# A minibinder against a Burkholderiales 4-aminobutyrate aminotransferase

A glycine in a target loop marked this site: having no side chain, it left its backbone open to a partner. Around it lay nonpolar residues, a pair of prolines and a few charges. The target was 4-aminobutyrate aminotransferase from Burkholderiales, possibly a single domain of it, and the binder was a 90-residue miniprotein.

Target sequence: MAVLTVLDIIKDEGLLARATAIGERMRERLRGLAKQHHVIADVRGLGAMTGLELSTEGDLHRPATDLAAALKTEAAKRGLIILTCGNYNNIIRMMPPLTIEDAVLDEGLEIIEQSLVAAMQAQH

Starting binder: MKKLTKAGRHLLKSDVYYAIAEYGGIDYDPSDEELSEEERDKMANAIKELQKELPEFDMDKEIMKEIIKIAKNAKTKKDFDDELNKLLLN

All structures and outcomes here came from computational prediction, with no laboratory measurement behind them. A script chose the mutations, and each trial was built on the running best and compared with it.

## The first helix and its flanking loops

Trial 1 made S14G in the binder's first helix, where Ser14 hydrogen-bonded to the backbone of target Met95 and packed against Pro96 and Pro97. The mutation was expected to enhance affinity and became part of the running best. Gly14 only grazed Met95 and Pro97, but binder Leu11 now reached Pro96. Removing the side chain may have let the helix settle against the prolines, outweighing the lost hydrogen bond.

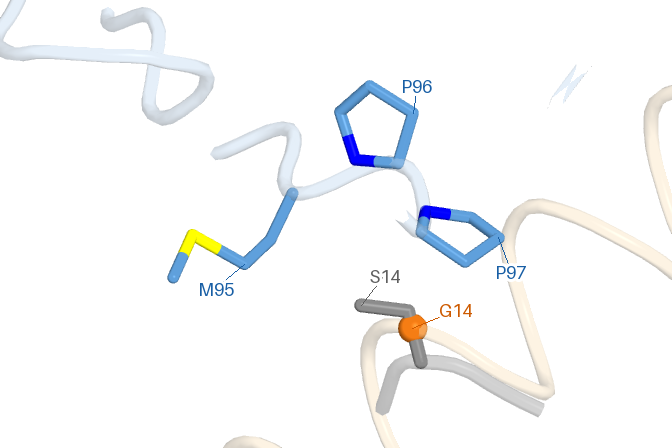
S14G beside target Met95, Pro96 and Pro97, with the old side chain in gray, the new in orange and target residues in blue. These views use one predicted model apiece and draw its polar contacts as dashes; the text follows the consensus of the predictions, so the two can differ.

Trial 2 combined T5V, A7S and Y18H. Binder Thr5 had hydrogen-bonded to target Gly79 and touched Ile111, Ala7 had made a backbone hydrogen bond to Glu107, and Tyr18 had rested on Arg93 and Met95. Together they were expected to reduce affinity sharply, and no reliable complex emerged. Valine lacks threonine's hydroxyl, a possible cost beside Gly79, but no mutation was isolated.

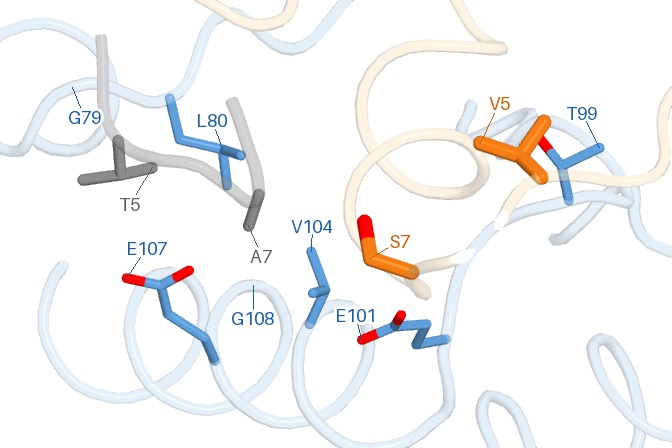
T5V and A7S, laid onto the earlier pose, near target Gly79, Leu80, Val104 and Glu107.

Trial 3 tested A7V alone, enlarging the alanine that sat against target Glu107. This was expected to reduce affinity. Val7 touched target Leu80, Val104 and Gly108, but the hydrogen bond to Glu107 disappeared and binder Thr5 left Ile111. The branched side chain probably pushed the binder out of a close fit.

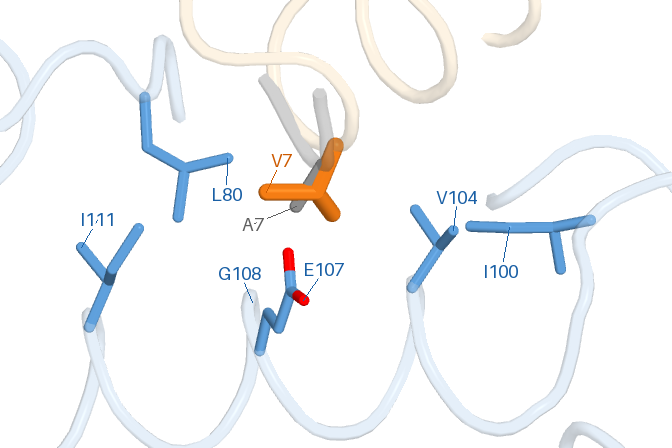
A7V among target Leu80, Val104, Glu107 and Gly108.

In trial 4, D15M replaced an aspartate lying against target Leu83. The expected effect was reduced affinity. Met15 kept Leu83 and added Ile81, a chemically reasonable match, so the contacts did not explain the loss.

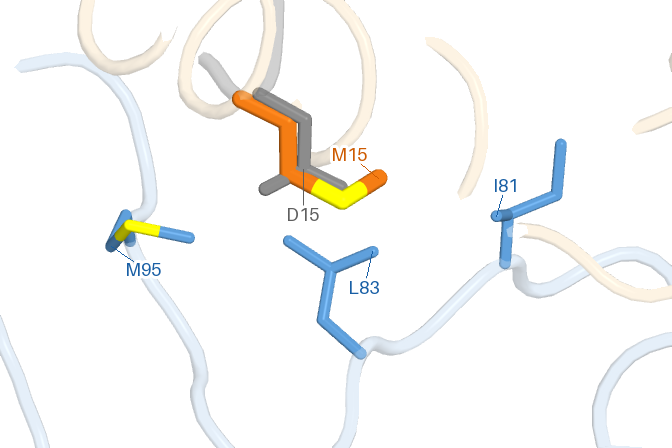
D15M beside target Ile81, Leu83 and Met95.

Trial 5 brought together A7L, L54K and F57Q. Binder Ala7 had met target Glu107, while in a later binder loop Leu54 had touched Ile81 and Phe57 had touched Thr73 and Ala76. A large reduction in affinity was expected, and the binder could not be placed with confidence. Crowding at position 7 and the loss of nonpolar loop side chains were both plausible causes.

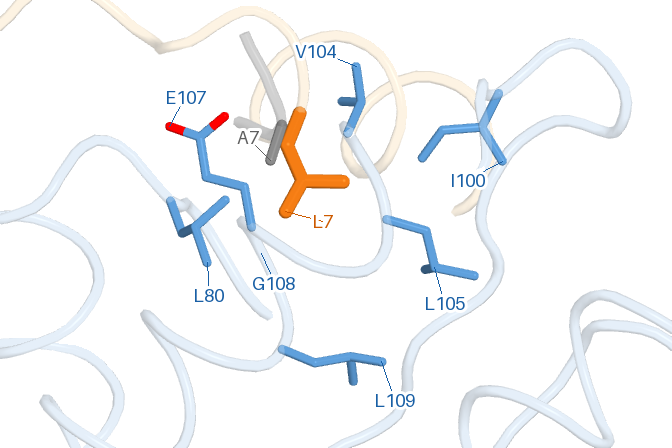
A7L near target Leu80, Val104, Glu107 and Gly108.

## Charged and polar contacts

Trial 6 made K6R, where the binder's lysine lay against target Val104. Affinity was expected to stay about the same, and the running best stood. Arg6 retained Val104 and formed a salt bridge with target Glu101, while binder Phe57 lost Thr73. An exposed ion pair competes with water, which may explain the lack of gain.

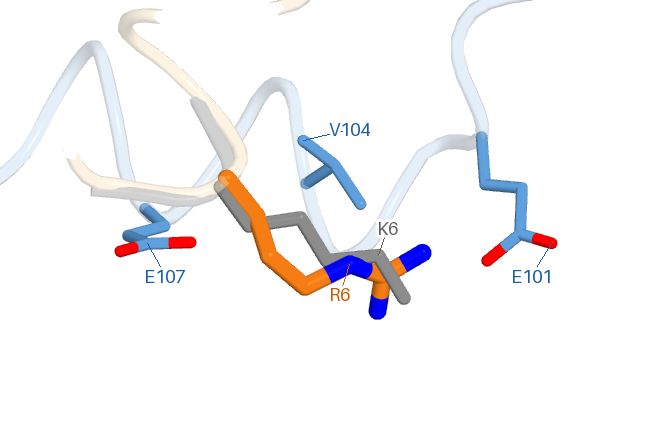
K6R with target Glu101, Val104 and Glu107.

Trial 7 introduced H10K at a histidine nestled against target Pro97, Ile100 and Val104. This was expected to reduce affinity greatly. Lys10 kept those neighbours and added a salt bridge to target Glu101, so lost contacts were not the explanation. A compact ring may have suited this nonpolar patch better than a flexible, charged chain.

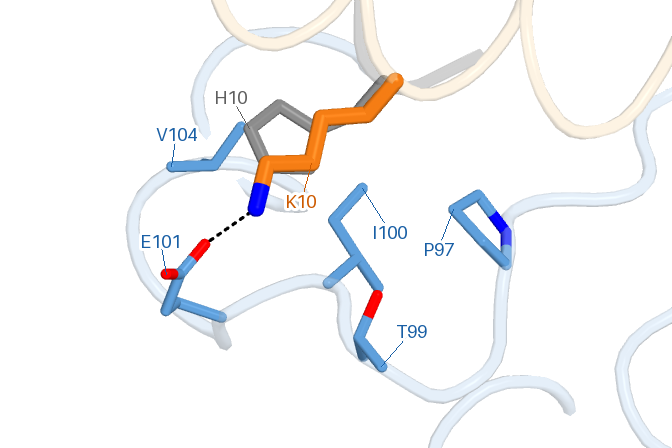
H10K among target Pro97, Ile100, Glu101 and Val104.

With D15A, trial 8 shortened the aspartate on target Leu83. Affinity was expected to be reduced. Ala15 only brushed Leu83 and Met95, although binder Tyr18 gained a hydrogen bond to target Arg93. Since methionine had also lost ground, size alone was no explanation; aspartate may have contributed something the contacts did not reveal.

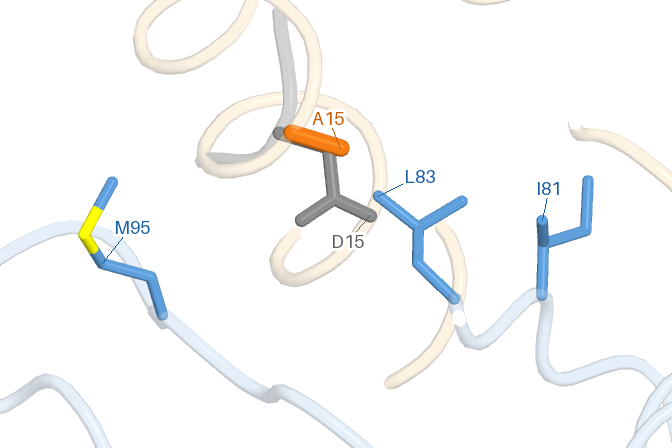
D15A near target Ile81, Leu83 and Met95.

Trial 9 combined L4M, G14A and E53G. Binder Leu4 had touched target Gly79 and Ile81, and Gly14 had skimmed Met95 and Pro97. Glu53, in the second helix, had a salt bridge to target Arg93 and a backbone hydrogen bond to Lys72. The set was expected to reduce affinity substantially. Met4 kept only Ile81, Ala14 lightly touched Met95 and both prolines, and Gly53 kept the hydrogen bond but lost the salt bridge. Binder His10 also left Val104. Either the missing ion pair or renewed bulk at position 14 could have contributed.

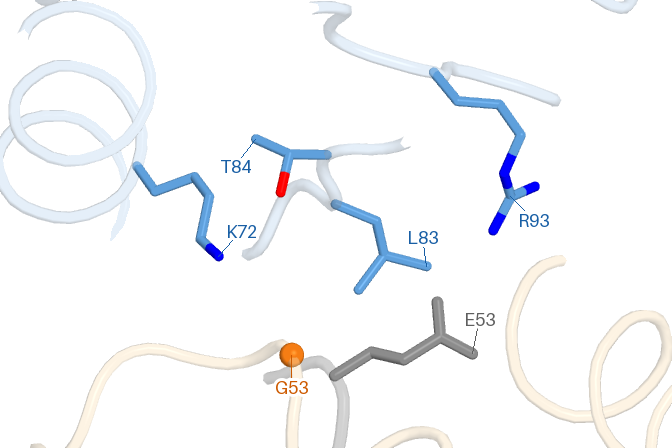
E53G near target Lys72, Leu83 and Arg93.

## Around the target's Met95 and prolines

Trial 10 made K3L, L11M, K13P and E53I. Binder Lys3 and Lys13 had just reached target Gly79 and Thr99, respectively; Leu11 had lain against Leu80 and Pro96, and Glu53 had engaged Lys72 and Arg93. Affinity was expected to be much reduced, with no dependable binding arrangement found. Proline cannot donate a backbone hydrogen bond and may have distorted the first helix, though its effect was not separated from the others.

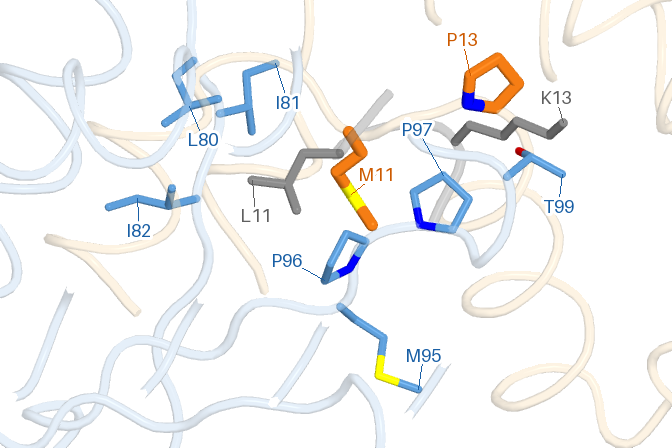
L11M and K13P, laid onto the earlier pose, near target Leu80, Pro96, Pro97 and Thr99.

Trial 11 joined A7L, D15A and Y18F, at binder positions that had contacted target Glu107, Leu83, and Arg93 with Met95, respectively. These were expected to reduce affinity severely. The complex was too uncertain to read contacts from. D15A had already been unfavorable alone, and the earlier valine result suggested that leucine might crowd position 7.

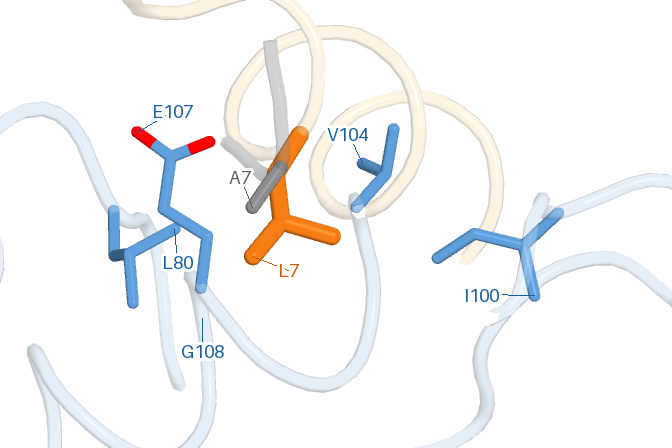
A7L with target Leu80, Ile100, Val104 and Glu107.

In trial 12, Y18A removed the ring resting on target Arg93 and Met95. Little change in affinity was expected, and the mutation was not kept. Ala18 scarcely reached Met95, while binder Glu22 formed a salt bridge with Arg93. Either the ring contributed little or the new pair compensated for it.

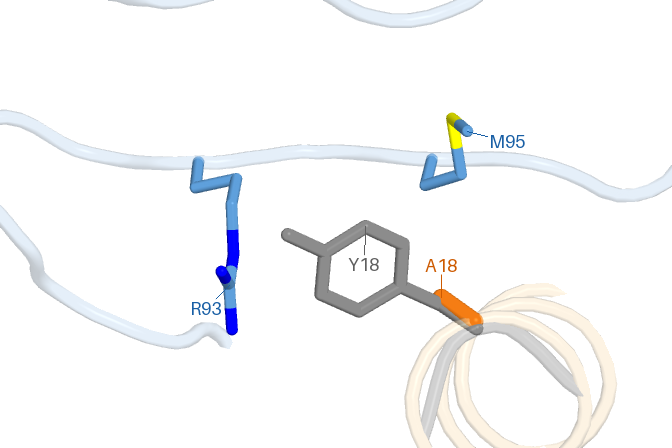
Y18A beside target Arg93 and Met95.

## The Gly79 loop and the binder's N-terminus

Trial 13 combined T5S, L11M, D15M and D60I. Binder Thr5 had bonded to target Gly79 and touched Ile111, Leu11 had contacted Leu80 and Pro96, Asp15 had met Leu83, and Asp60, in the third helix, had grazed Ile81. The combination was expected to enhance affinity, and all four mutations entered the running best.

Ser5 preserved the Gly79 hydrogen bonds but left Ile111. Met11 kept leucine's partners, Met15 spanned Ile81 and Leu83, and Ile60 remained a light contact. Binder Met1 arrived on target Gly79 and Ile81, and binder Asp29 paired with target Lys11. Meanwhile, binder Leu4 lost Ile81, Glu53 its bond to Lys72, and Phe57 its contact with Thr73. A more nonpolar environment around Ile81 may have helped. D15M had been unfavorable alone, so it either depended on its companions or was outweighed by them.

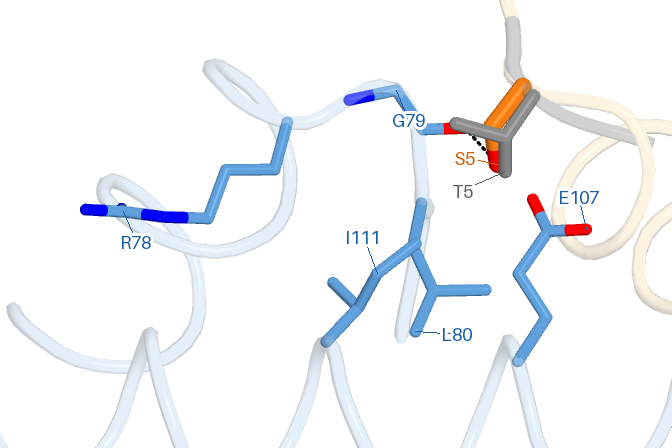
T5S beside target Arg78, Gly79, Leu80 and Ile111.

Trial 14 made K2I at a binder loop lysine with no lasting target contact. It was expected to reduce affinity. Ile2 reached target Ala76 and binder Leu4 regained Ile81, but Met1 lost Gly79 and Ile81. The N-terminus apparently rearranged, trading away a more useful contact.

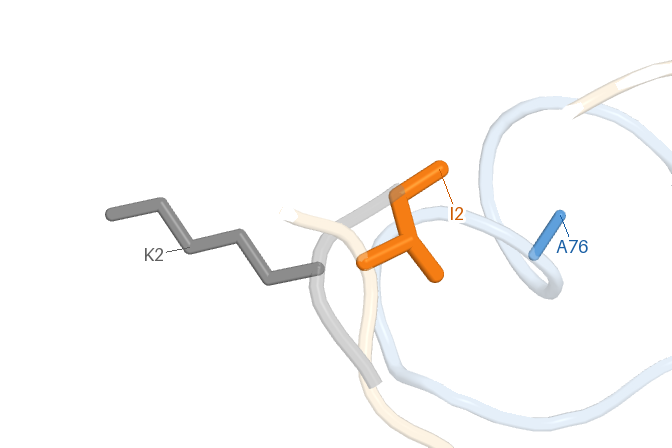
K2I next to target Ala76.

## Along the first helix and the loop beyond

Trial 15 introduced G8S, H10F and P30F. Binder Gly8 had skimmed target Gly79 and Leu80, His10 had rested on Ile100 and Val104, and Pro30 had no consistent partner. A steep reduction in affinity was expected, and no trustworthy pose resulted. Serine may have crowded the target loop, or phenylalanine may have fitted histidine's place poorly; the trial could not assign the cause.

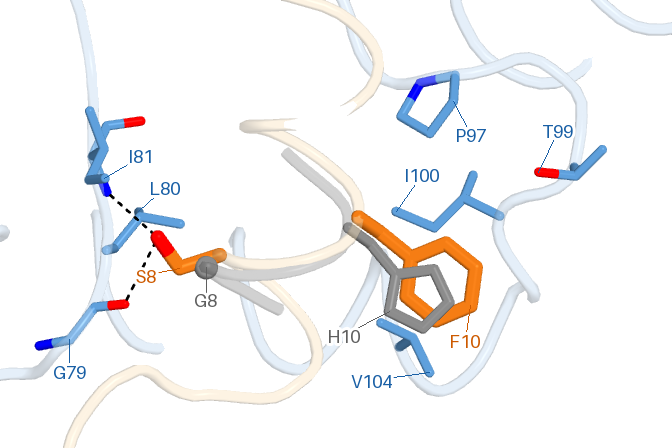
H10F and G8S near target Gly79, Leu80, Ile100 and Val104.

Trial 16 combined Y17Q, Y18H and D29I. Binder Tyr17 had lacked a stable contact, Tyr18 now lay on target Met49 and Met95, and Asp29 formed the salt bridge to target Lys11. These mutations were expected to enhance affinity and were carried forward. Gln17 brushed Pro97, His18 kept Met95, and Ile29 settled against target Leu15. Exchanging an ion pair for nonpolar packing may have helped, as may trimming the tyrosines, but none was tested alone.

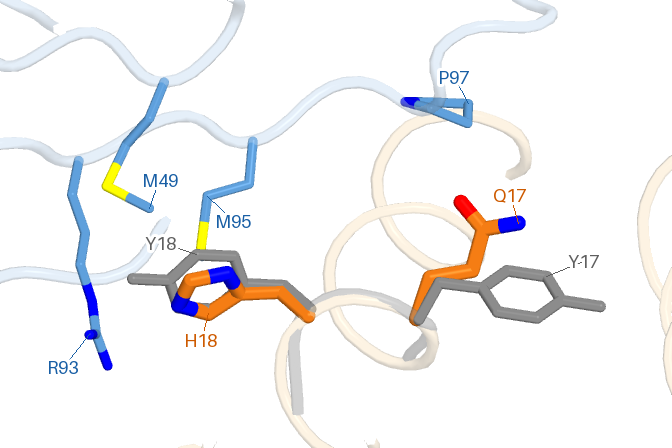
Y18H and Y17Q near target Met49, Arg93, Met95 and Pro97.

Trial 17 made S5F, Q17K and I29E, replacing the binder residues that bonded to target Gly79, grazed Pro97 and touched Leu15, respectively. Affinity was expected to be greatly reduced, and the binder's placement became uncertain. Phenylalanine removed the hydroxyl beside Gly79 and glutamate put a charge where isoleucine had met leucine, either of which could have been costly.

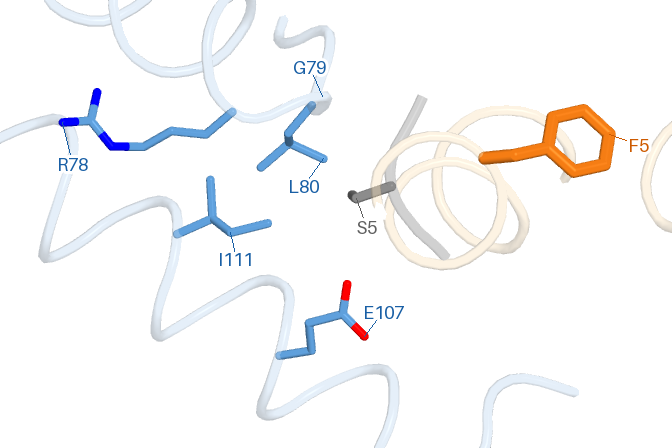
S5F, laid onto the earlier pose, near target Arg78, Gly79, Leu80 and Glu107.

## What this target wants from a binder

The best design overall came from trial 16 and carried T5S, L11M, S14G, D15M, Y17Q, Y18H, D29I and D60I. Its interface was confidently modelled, and it was expected to have far greater affinity than the starting binder.

Final binder: MKKLSKAGRHMLKGMVQHAIAEYGGIDYIPSDEELSEEERDKMANAIKELQKELPEFDMIKEIMKEIIKIAKNAKTKKDFDDELNKLLLN

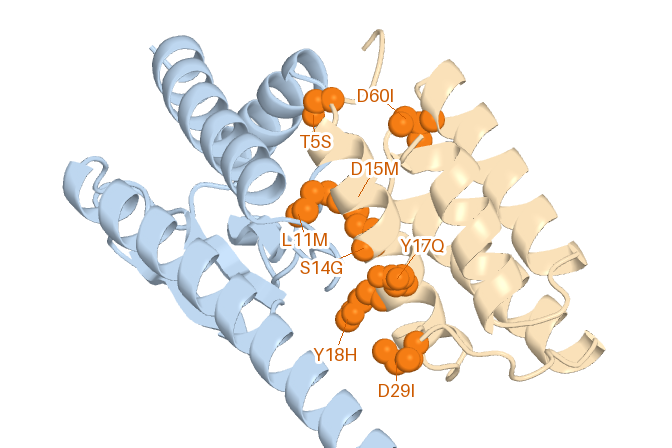
The final complex, with the target in pale blue, the binder in pale orange and side chains differing from the start as orange spheres.

The predictions favored a closely seated first helix, with alanine at binder position 7 against target Glu107, histidine at 10 on Ile100 and Val104, and glycine at 14 facing the prolines. Every confidently placed design that advanced kept serine or threonine at position 5, bonded to the backbone of target Gly79.

Nonpolar side chains carried much of the remaining modelled interface. Binder Met11 covered target Leu80, Met94 and Pro96; binder Met1, Met15, Pro55, Phe57 and Ile60 surrounded target Ile81; and binder Ile29 met target Leu15. The substitutions among these were supported only in combination. Positions 6 and 18 were more forgiving.

The predictions argued against added bulk at position 7, lysine at 10, isoleucine at 2 and replacing Asp15 on its own. Salt bridges to target Glu101 brought no predicted gain, and preserving a close fit appeared to matter more than adding contacts.